Reshaping a nanobody against a DUF5659 protein

The surface covered here is built mainly from beta strands and the loops beside them, with a small piece of helix. It belongs to the target, a DUF5659 domain-containing protein from Thermotogales, and the binder is a 125-residue nanobody. Every structure and every effect on binding below comes from a computer prediction, and none has been measured.

Target sequence, possibly one domain of the protein: MREMSDFEKLSSMLIQYAAMLNTKIWICEKIGRRLSCIARAGDERYTESFIVYEDEKYLMFAEREIDEDEYVLIREIIERVKEMREPSESSDLKE

Starting nanobody: QVQLVESGGGLVQAGGSLRLSCAASGRTSGINIMGWFRQAPGKEREFVAAIIVISGSTYYADSVKGRFTISRDNAKNTVYLQMNSLKPEDTAVYYCAANRYVGPDGDPFGNFNYWGQGTQVTVSS

The two are predicted to dock like this:
């Protein structure tokens, strides 16, 4: 039995939200001015995208504008991303 | 279809200040990023500063950090570039730029779709 990667875990979570919003969604982590995508719901093809969320660490993109009443889902997505990437345990302690 | 109109350029002595403005009109909903580029004679256009519309986060080229400040008037779809401590090397045509669509890969500031006509800034020594 293979453990899912962090990318696969985040992407599996994201698929439900992408279906509810009827759009592809990408989430990327900022590394300076560059982006490293950490989750994707949708195919790999380059398409036009809209920034729907941004903070110090993350950018989130969708293929369409998100209506004001839909932003509750955007907030839920980012909350779950932060929970999955920033656990409360101290498992990252060095030896 | 977005129209960008720059203003505020001119001639200024080294050490002086200028404030550039860029007003966006037309179909402005969905603009993701607004920013400033500049092009000196005989050189390639270079990034100066950008602001992400939804969050207000700002980004600067190393050559202007601490001297230039980008800001945005939320109510008017207008961005500003406050340029302080100007040097002769800042002489260029300054272009306002906007991006309604951003690909998730690479440098998000490399794919601007809309450009103004430019405003000349000349810094005398």

Residues are numbered sequentially along each chain, without an antibody numbering scheme. CDR1, CDR2 and CDR3 are the nanobody's binding loops. Each round makes substitutions in the working design, the best nanobody so far, and is compared with it. At the outset, the model cannot place the nanobody on the target with confidence.

1. If the binder undergoes isoleucine 33 to asparagine in CDR1, with glycine 103 to aspartate and aspartate 107 to glycine in CDR3, its complex is predicted to form less readily. Neither version docks reliably, so contacts cannot explain the difference. The starting sequence remains the working design.

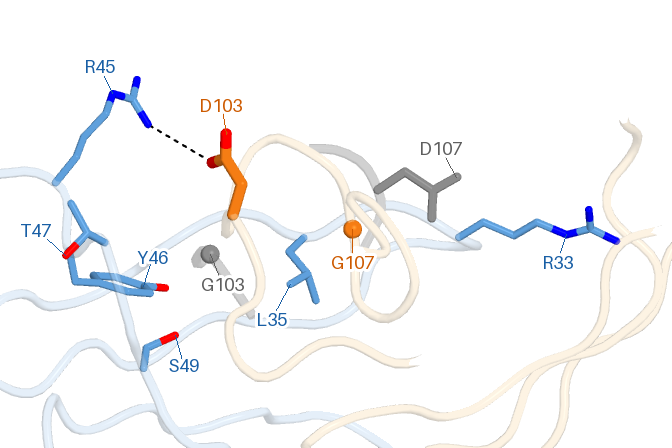
Glycine 103 to aspartate and aspartate 107 to glycine near target Arg33, Leu35 and Tyr46, with old side chains gray, new ones orange and target residues blue. Only one of the repeated predictions is pictured each time, with dashes for its possible hydrogen bonds; the text follows the consensus of the predictions, so the two can differ.

2. Put simply, tyrosine 59 to arginine in CDR2 and aspartate 107 to proline make the binder stick less tightly in the prediction. One substitution adds a positive charge and the other stiffens CDR3, but there is still no dependable placement to interpret. Both are dropped.

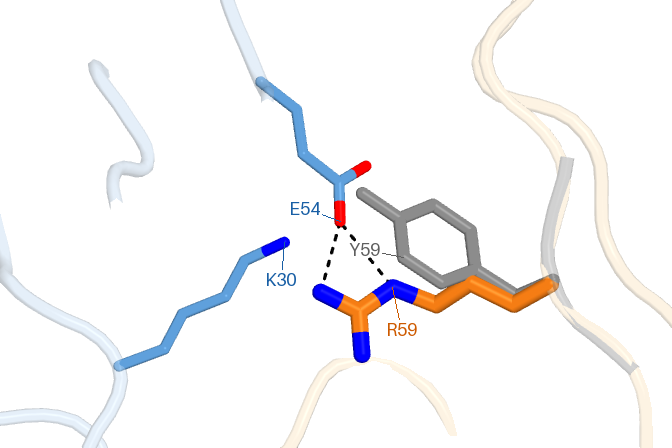
Tyrosine 59 to arginine near target Lys30 and Glu54, with the old binder laid onto the new pose.

3. For the variant with tyrosine 101 to leucine, aspartate 107 to tryptophan and proline 108 to leucine, all in CDR3, the modelled interface binds better. A credible pose emerges, with binder Leu101 resting against target Tyr46 and Glu48. Binder Trp107 only grazes target Arg33 and Arg34, and Leu108 has no consistent partner. This round cannot apportion the credit, and all three substitutions enter the working design.

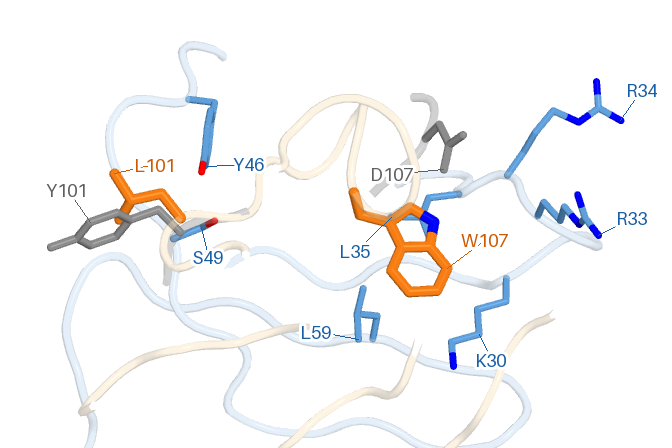
Tyrosine 101 to leucine and aspartate 107 to tryptophan, with target Arg33, Arg34 and Tyr46.

4. Summary for asparagine 32 to alanine in CDR1 and tyrosine 59 to tryptophan: a large predicted setback. In the working design, Asn32 hydrogen-bonds to the backbone of target Ser49 and Ile51 and lies against Phe50 and Ile51. Binder Tyr59 hydrogen-bonds to target Lys30 and Glu54. Alanine lacks the amide and tryptophan lacks the hydroxyl, so either could explain why the pose becomes uncertain. The pair is rejected.

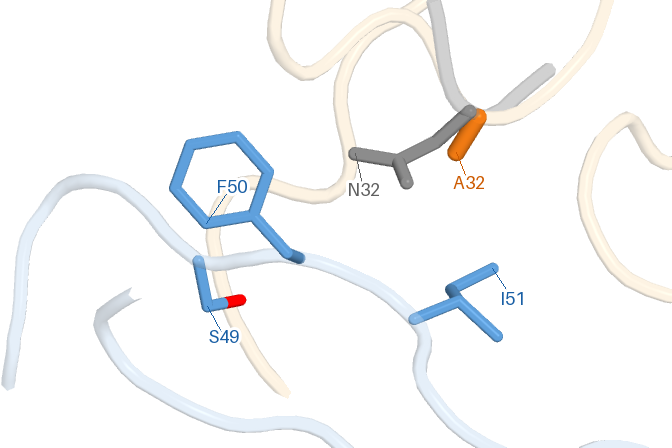
Asparagine 32 to alanine beside target Ser49, Phe50 and Ile51.

5. Computed for isoleucine 52 to lysine in CDR2 and proline 104 to valine in CDR3: much weaker binding. Binder Ile52 sits against target Glu54, and Pro104 against target Tyr46, but the variant has no reliable pose. Lysine might seem a natural partner for glutamate, yet a lost hydrophobic fit or a loop no longer shaped by proline may outweigh that attraction. Neither is kept.

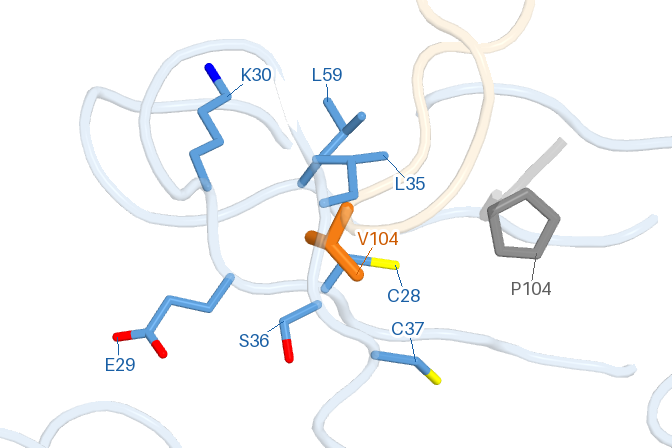
Proline 104 to valine near target Cys28, Leu35 and Cys37, with the variant laid onto the earlier design's pose.

6. Predicted binding after glycine 30 to histidine in CDR1, glycine 103 to arginine and proline 104 to glutamate: reduced. Binder His30 turns a glancing contact with target Glu65 into packing and a hydrogen bond. However, binder Arg103 leans on target Tyr46 without the backbone hydrogen bond that glycine made, and Glu104 meets target Cys37 where proline met Tyr46. The disturbance in CDR3 may cost more than CDR1 gains, and the working design stands.

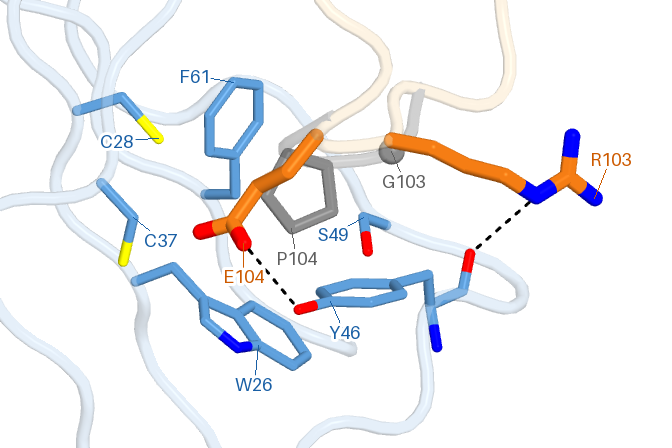
Proline 104 to glutamate and glycine 103 to arginine, with target Trp26, Cys37 and Tyr46.

7. If the binder undergoes isoleucine 54 to arginine in CDR2 and tryptophan 107 to aspartate, its complex is expected to form more readily. Where isoleucine touched target Val52, the longer arginine reaches Tyr71 on the target's helix, packing and hydrogen-bonding there. The restored binder Asp107 forms a salt bridge with target Arg33, which tryptophan hardly reached. Binder Phe47, in the framework, also settles against that arginine, and Pro104 gains packing and a backbone hydrogen bond with target Cys37, though Val102 leaves target Phe61. Both new side chains appear to suit their polar partners, and both are carried forward.

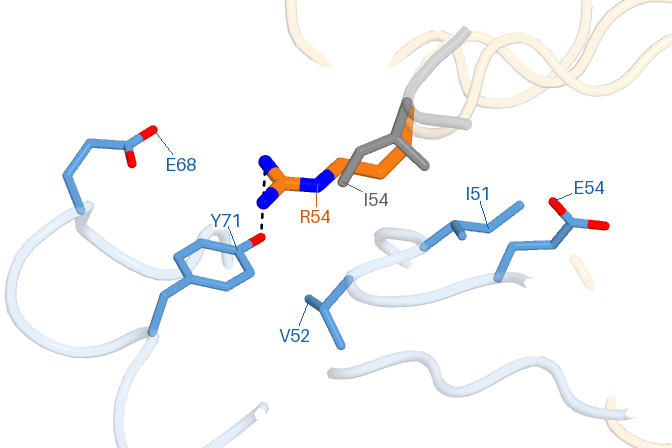
Isoleucine 54 to arginine, with target Val52, Glu68 and Tyr71.

8. Put simply, arginine 27 to histidine in CDR1 and aspartate 105 to methionine in CDR3 make the modelled binder stick far less tightly. Binder Arg27 brushes target Glu48, whereas histidine finds no lasting contact. Methionine trades the hydrogen bond from binder Asp105 to the backbone of target Cys37 for packing on Leu35. Binder Phe47, Arg100 and Leu101 also lose contacts, suggesting a wider loosening. Both substitutions are discarded.

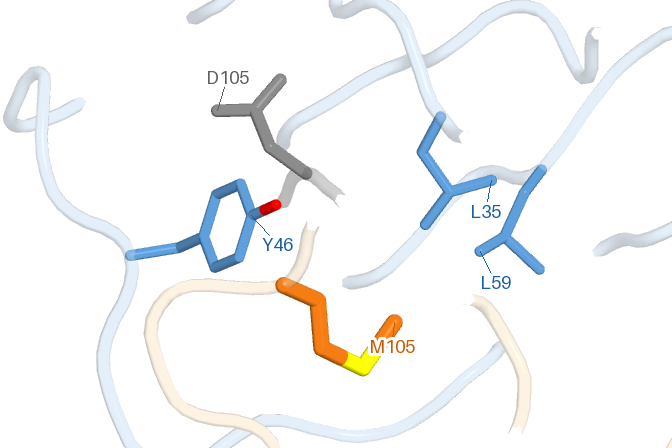
Aspartate 105 to methionine near target Leu35, Tyr46 and Leu59, with the old binder laid onto the new pose.

9. For the leucine 108 to proline variant, the interface is predicted to bind far worse. In the current working design, Leu108 packs against target Arg33 and Leu35 and shares a backbone hydrogen bond with Arg33. Proline has no backbone NH to donate, restricts the loop's shape and offers less hydrophobic reach. Any of these could explain why this single reversion leaves the pose uncertain. Leucine stays.

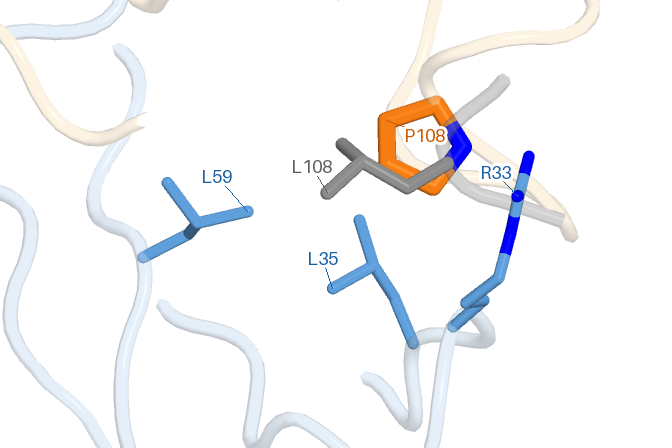
Leucine 108 to proline beside target Arg33, Leu35 and Leu59.

10. Summary for aspartate 107 to tyrosine: a predicted setback. The salt bridge with target Arg33 gives way to packing on Arg34, while binder Pro104 picks up target Trp26. Together with the earlier tryptophan, this suggests that a negative charge serves better here than an aromatic ring. Aspartate is retained.

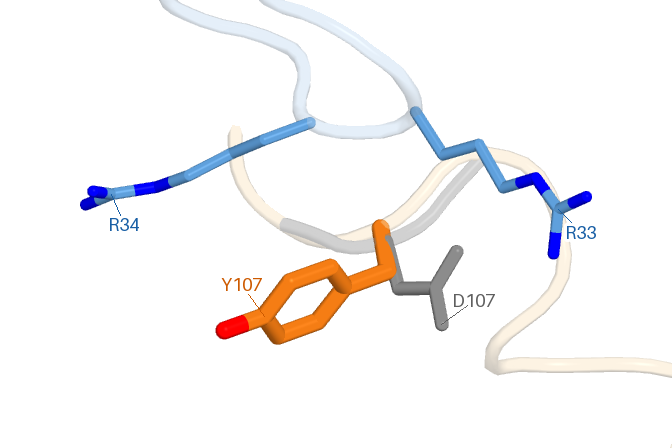
Aspartate 107 to tyrosine beside target Arg33 and Arg34.

11. Computed for leucine 101 to tyrosine, leucine 108 to proline and asparagine 113 to threonine, all in CDR3: much weaker binding. The model can no longer settle on a pose. Binder Leu101 had packed against target Tyr46 and Glu48, and Asn113 had no regular partner. Because proline 108 alone produces a similar collapse, little can be learned about the other two substitutions. None is adopted.

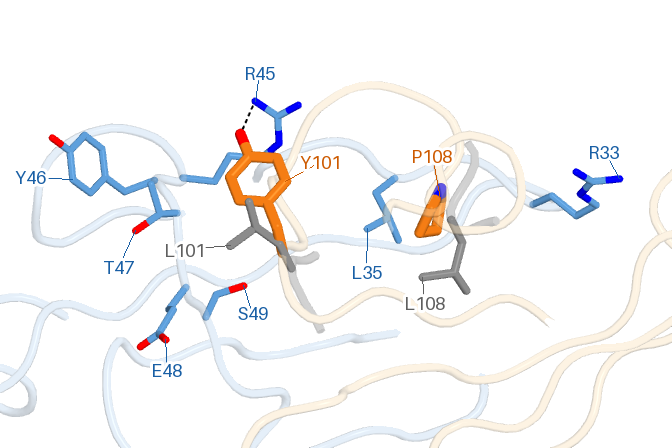
Leucine 101 to tyrosine and leucine 108 to proline, with target Arg33, Leu35, Tyr46 and Glu48.

12. Predicted binding after serine 55 to valine in CDR2, with aspartate 105 to glutamate and glycine 106 to glutamate in CDR3: reduced. Valine gives up serine's hydrogen bond to target Glu54 and lies along target Ile51, Val52 and Tyr53. Binder Glu105 loses the bond to the backbone of target Cys37, while Glu106 preserves glycine's backbone bond with target Leu35. The pose shifts, and binder Arg54 leaves target Tyr71 for a salt bridge with Glu65. The new contacts apparently do not repay the lost ones, so the variant is set aside.

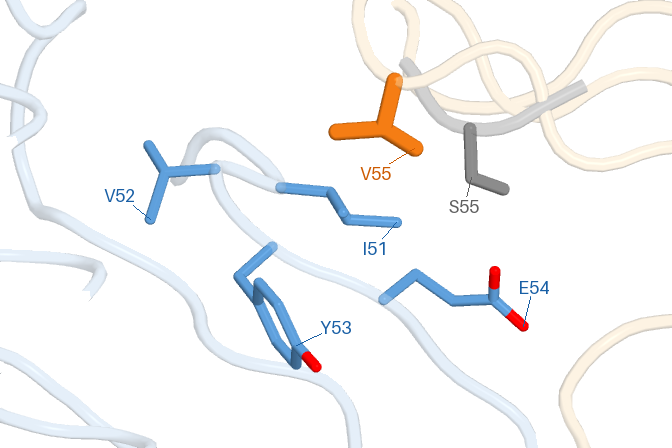
Serine 55 to valine, with target Ile51, Val52, Tyr53 and Glu54.

13. If the binder undergoes serine 57 to tyrosine in CDR2, its complex is predicted to form less readily. Serine hydrogen-bonds to target Glu54. Tyrosine instead stretches across target Glu54, Asp55 and Glu56 and bonds to the backbone of Glu56. It touches more of the target, but a short hydroxyl-bearing side chain seems better placed to satisfy Glu54. Serine remains.

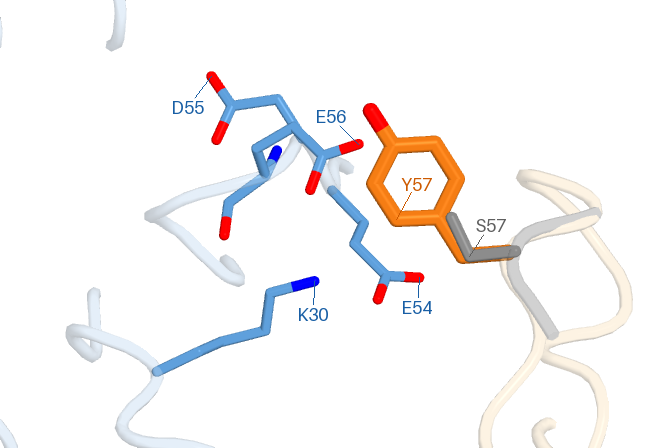
Serine 57 to tyrosine, with target Lys30, Glu54, Asp55 and Glu56.

14. Put simply, arginine 27 to histidine, asparagine 32 to methionine and valine 102 to phenylalanine make the binder stick far less tightly in the model. No trustworthy pose survives. Methionine cannot reproduce the hydrogen bonds from binder Asn32 to the target backbone. Phenylalanine may also crowd the spot where Val102, in CDR3, touches target Ile51 and bonds through its backbone to Ser49. The causes cannot be separated, and all three are dropped.

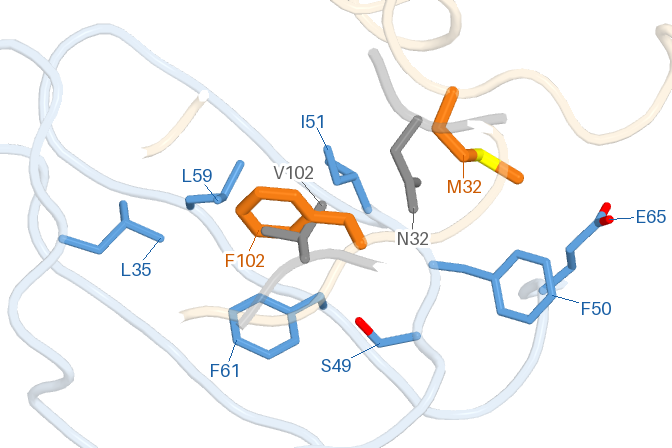
Valine 102 to phenylalanine and asparagine 32 to methionine, with target Ser49, Phe50, Ile51 and Phe61.

15. For the variant with serine 29 to arginine in CDR1 and valine 102 to phenylalanine, the computed interface binds far worse. Binder Arg29 forms a salt bridge with target Glu65, which serine only skimmed. Binder Phe102 reaches target Leu35, Leu59 and Phe61, and its backbone bonds to Thr47 instead of Ser49. Meanwhile, binder Arg100 loses its backbone bond to target Ser49, and Leu101 leaves target Tyr46. The large ring may be pulling CDR3 out of alignment, although it is not tested alone. The working design is unchanged.

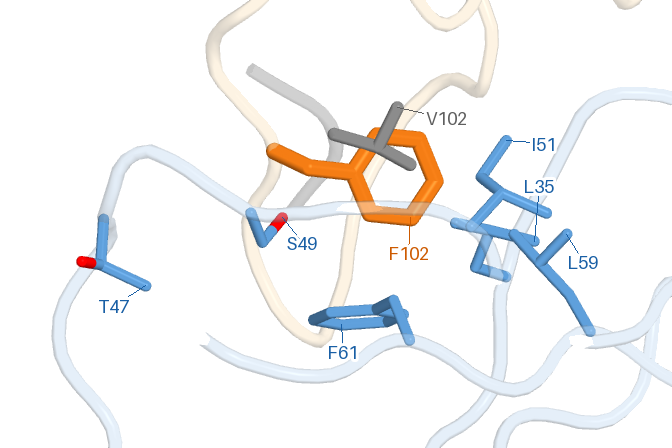
Valine 102 to phenylalanine, with target Leu35, Thr47, Leu59 and Phe61.

16. Summary for arginine 54 to methionine: a predicted setback. Methionine spreads over target Ile51, Val52, Tyr53 and Tyr71 but lacks arginine's hydrogen bond to Tyr71. Binder Arg100 also loses its backbone bond to target Ser49. As with the original isoleucine, hydrophobic contact alone seems less useful than a long side chain with a polar tip. Arginine is kept.

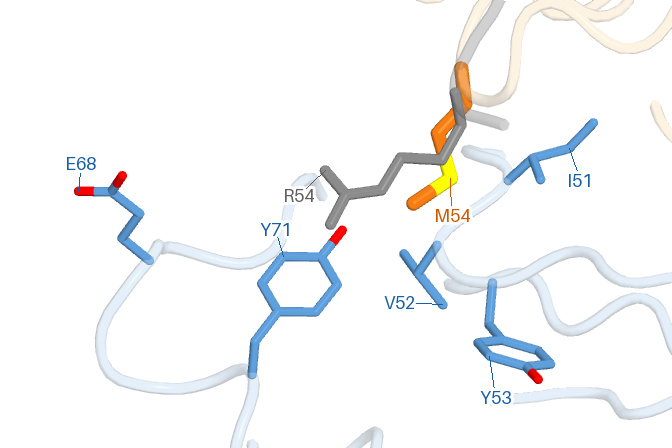
Arginine 54 to methionine, with target Ile51, Val52, Tyr53 and Tyr71.

17. Computed for glycine 103 to lysine: tighter binding. Like glycine, lysine makes only faint contact with target Leu35 and Tyr46, so its own contacts do not explain the gain. Elsewhere, binder Arg54 adds packing on target Ile51, Leu101 on Thr47 and Val102 on Ser49, while Pro104 leaves Tyr46. Replacing a flexible glycine may help the loop settle. Lys103 joins the working design.

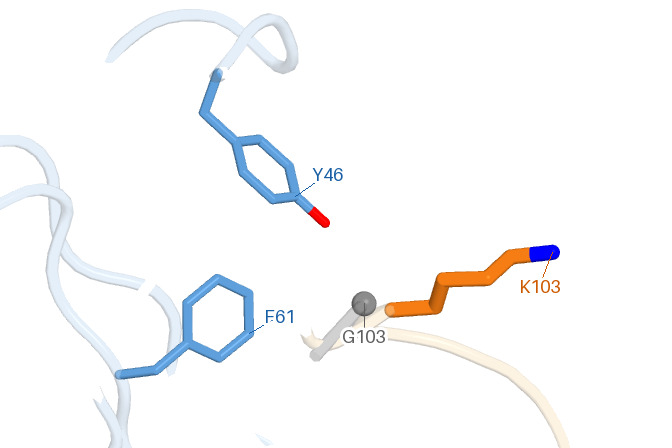
Glycine 103 to lysine near target Tyr46 and Phe61.

18. Predicted binding after arginine 27 to glycine and asparagine 32 to histidine: greatly reduced. In the updated working design, Arg27 forms a salt bridge with target Glu48, which glycine cannot make. Histidine is polar, but its ring may not fit where asparagine bonds to the backbone of target Ser49 and Ile51. The pose becomes unreliable, and neither substitution is retained.

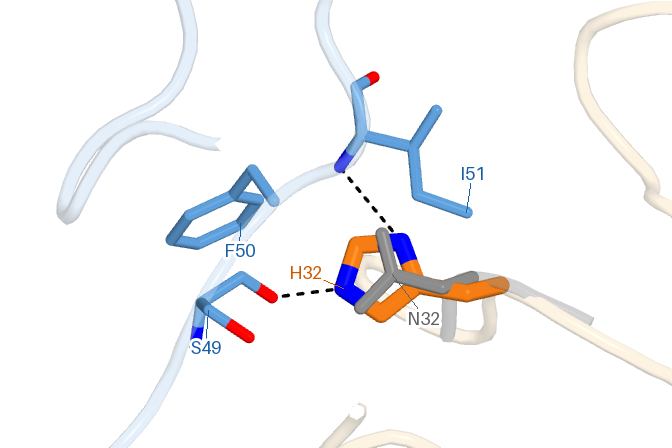
Asparagine 32 to histidine beside target Ser49, Phe50 and Ile51.

19. If the binder undergoes arginine 27 to leucine, its complex is expected to form far less readily. The salt bridge with target Glu48 disappears, and leucine finds no stable partner. Binder Arg54, Arg100 and Leu101 lose contacts too, although Pro104 and Leu108 gain some packing. This single substitution suggests that the positive charge helps seat the wider interface, consistent with the histidine and glycine variants. Arginine stays.

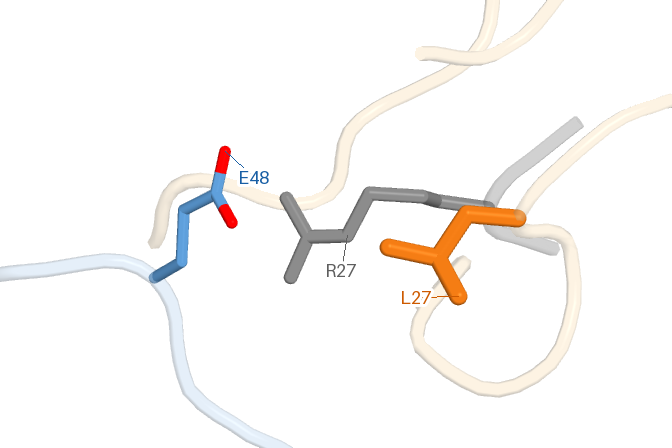
Arginine 27 to leucine near target Glu48.

The best design overall comes from round 17. It differs from the start by isoleucine 54 to arginine, tyrosine 101 to leucine, glycine 103 to lysine and proline 108 to leucine. Its predicted binding is far better, and the model is confident in its interface.

Final nanobody: QVQLVESGGGLVQAGGSLRLSCAASGRTSGINIMGWFRQAPGKEREFVAAIIVRSGSTYYADSVKGRFTISRDNAKNTVYLQMNSLKPEDTAVYYCAANRLVKPDGDLFGNFNYWGQGTQVTVSS

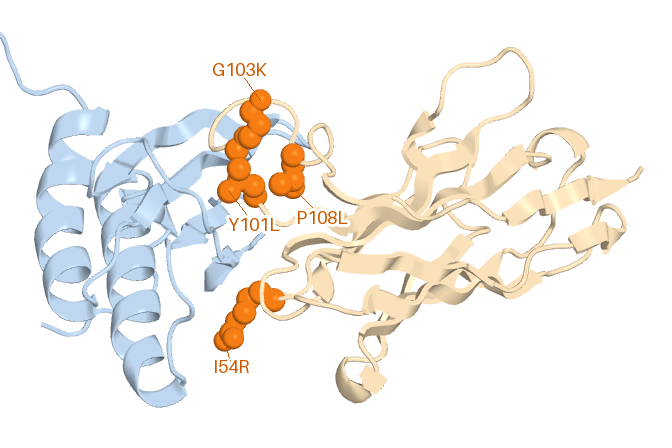
The whole final complex, with the target pale blue, the binder pale orange and the side chains that differ from the start as orange spheres.

Against this target, the predictions favor a CDR3 that pairs with exposed backbone. Binder Pro104, Gly106 and Leu108 bond backbone to backbone with target Cys37, Leu35 and Arg33 respectively, supported by Asp105. Moderate hydrophobic side chains supply the packing: binder Leu101 on target Tyr46, Val102 on Ile51 and Phe61, Pro104 on Trp26, and Leu108 on Leu35. Lysine is preferred to glycine at binder position 103, probably for an indirect reason.

Around this core, the predictions favor well-matched polar groups. Target Glu48 takes positive charge from binder Arg27 and Arg100. Target Arg33 takes negative charge from binder Asp107, with Phe47 and Phe109 packed alongside. Binder Ser55, Ser57 and Tyr59 offer hydroxyls to target Glu54, Asn32 offers its amide to the backbone of target Ser49 and Ile51, and Arg54 reaches target Tyr71.

The clearest things to avoid, each tested alone, are proline at binder position 108, leucine at 27, methionine at 54 and tyrosine at 57 or 107. Replacing binder Asn32, Pro104 or Asp105, or enlarging Val102, also looks unfavorable, though only in combinations. Extra contact seldom pays in these predictions when it displaces a hydrogen bond or salt bridge.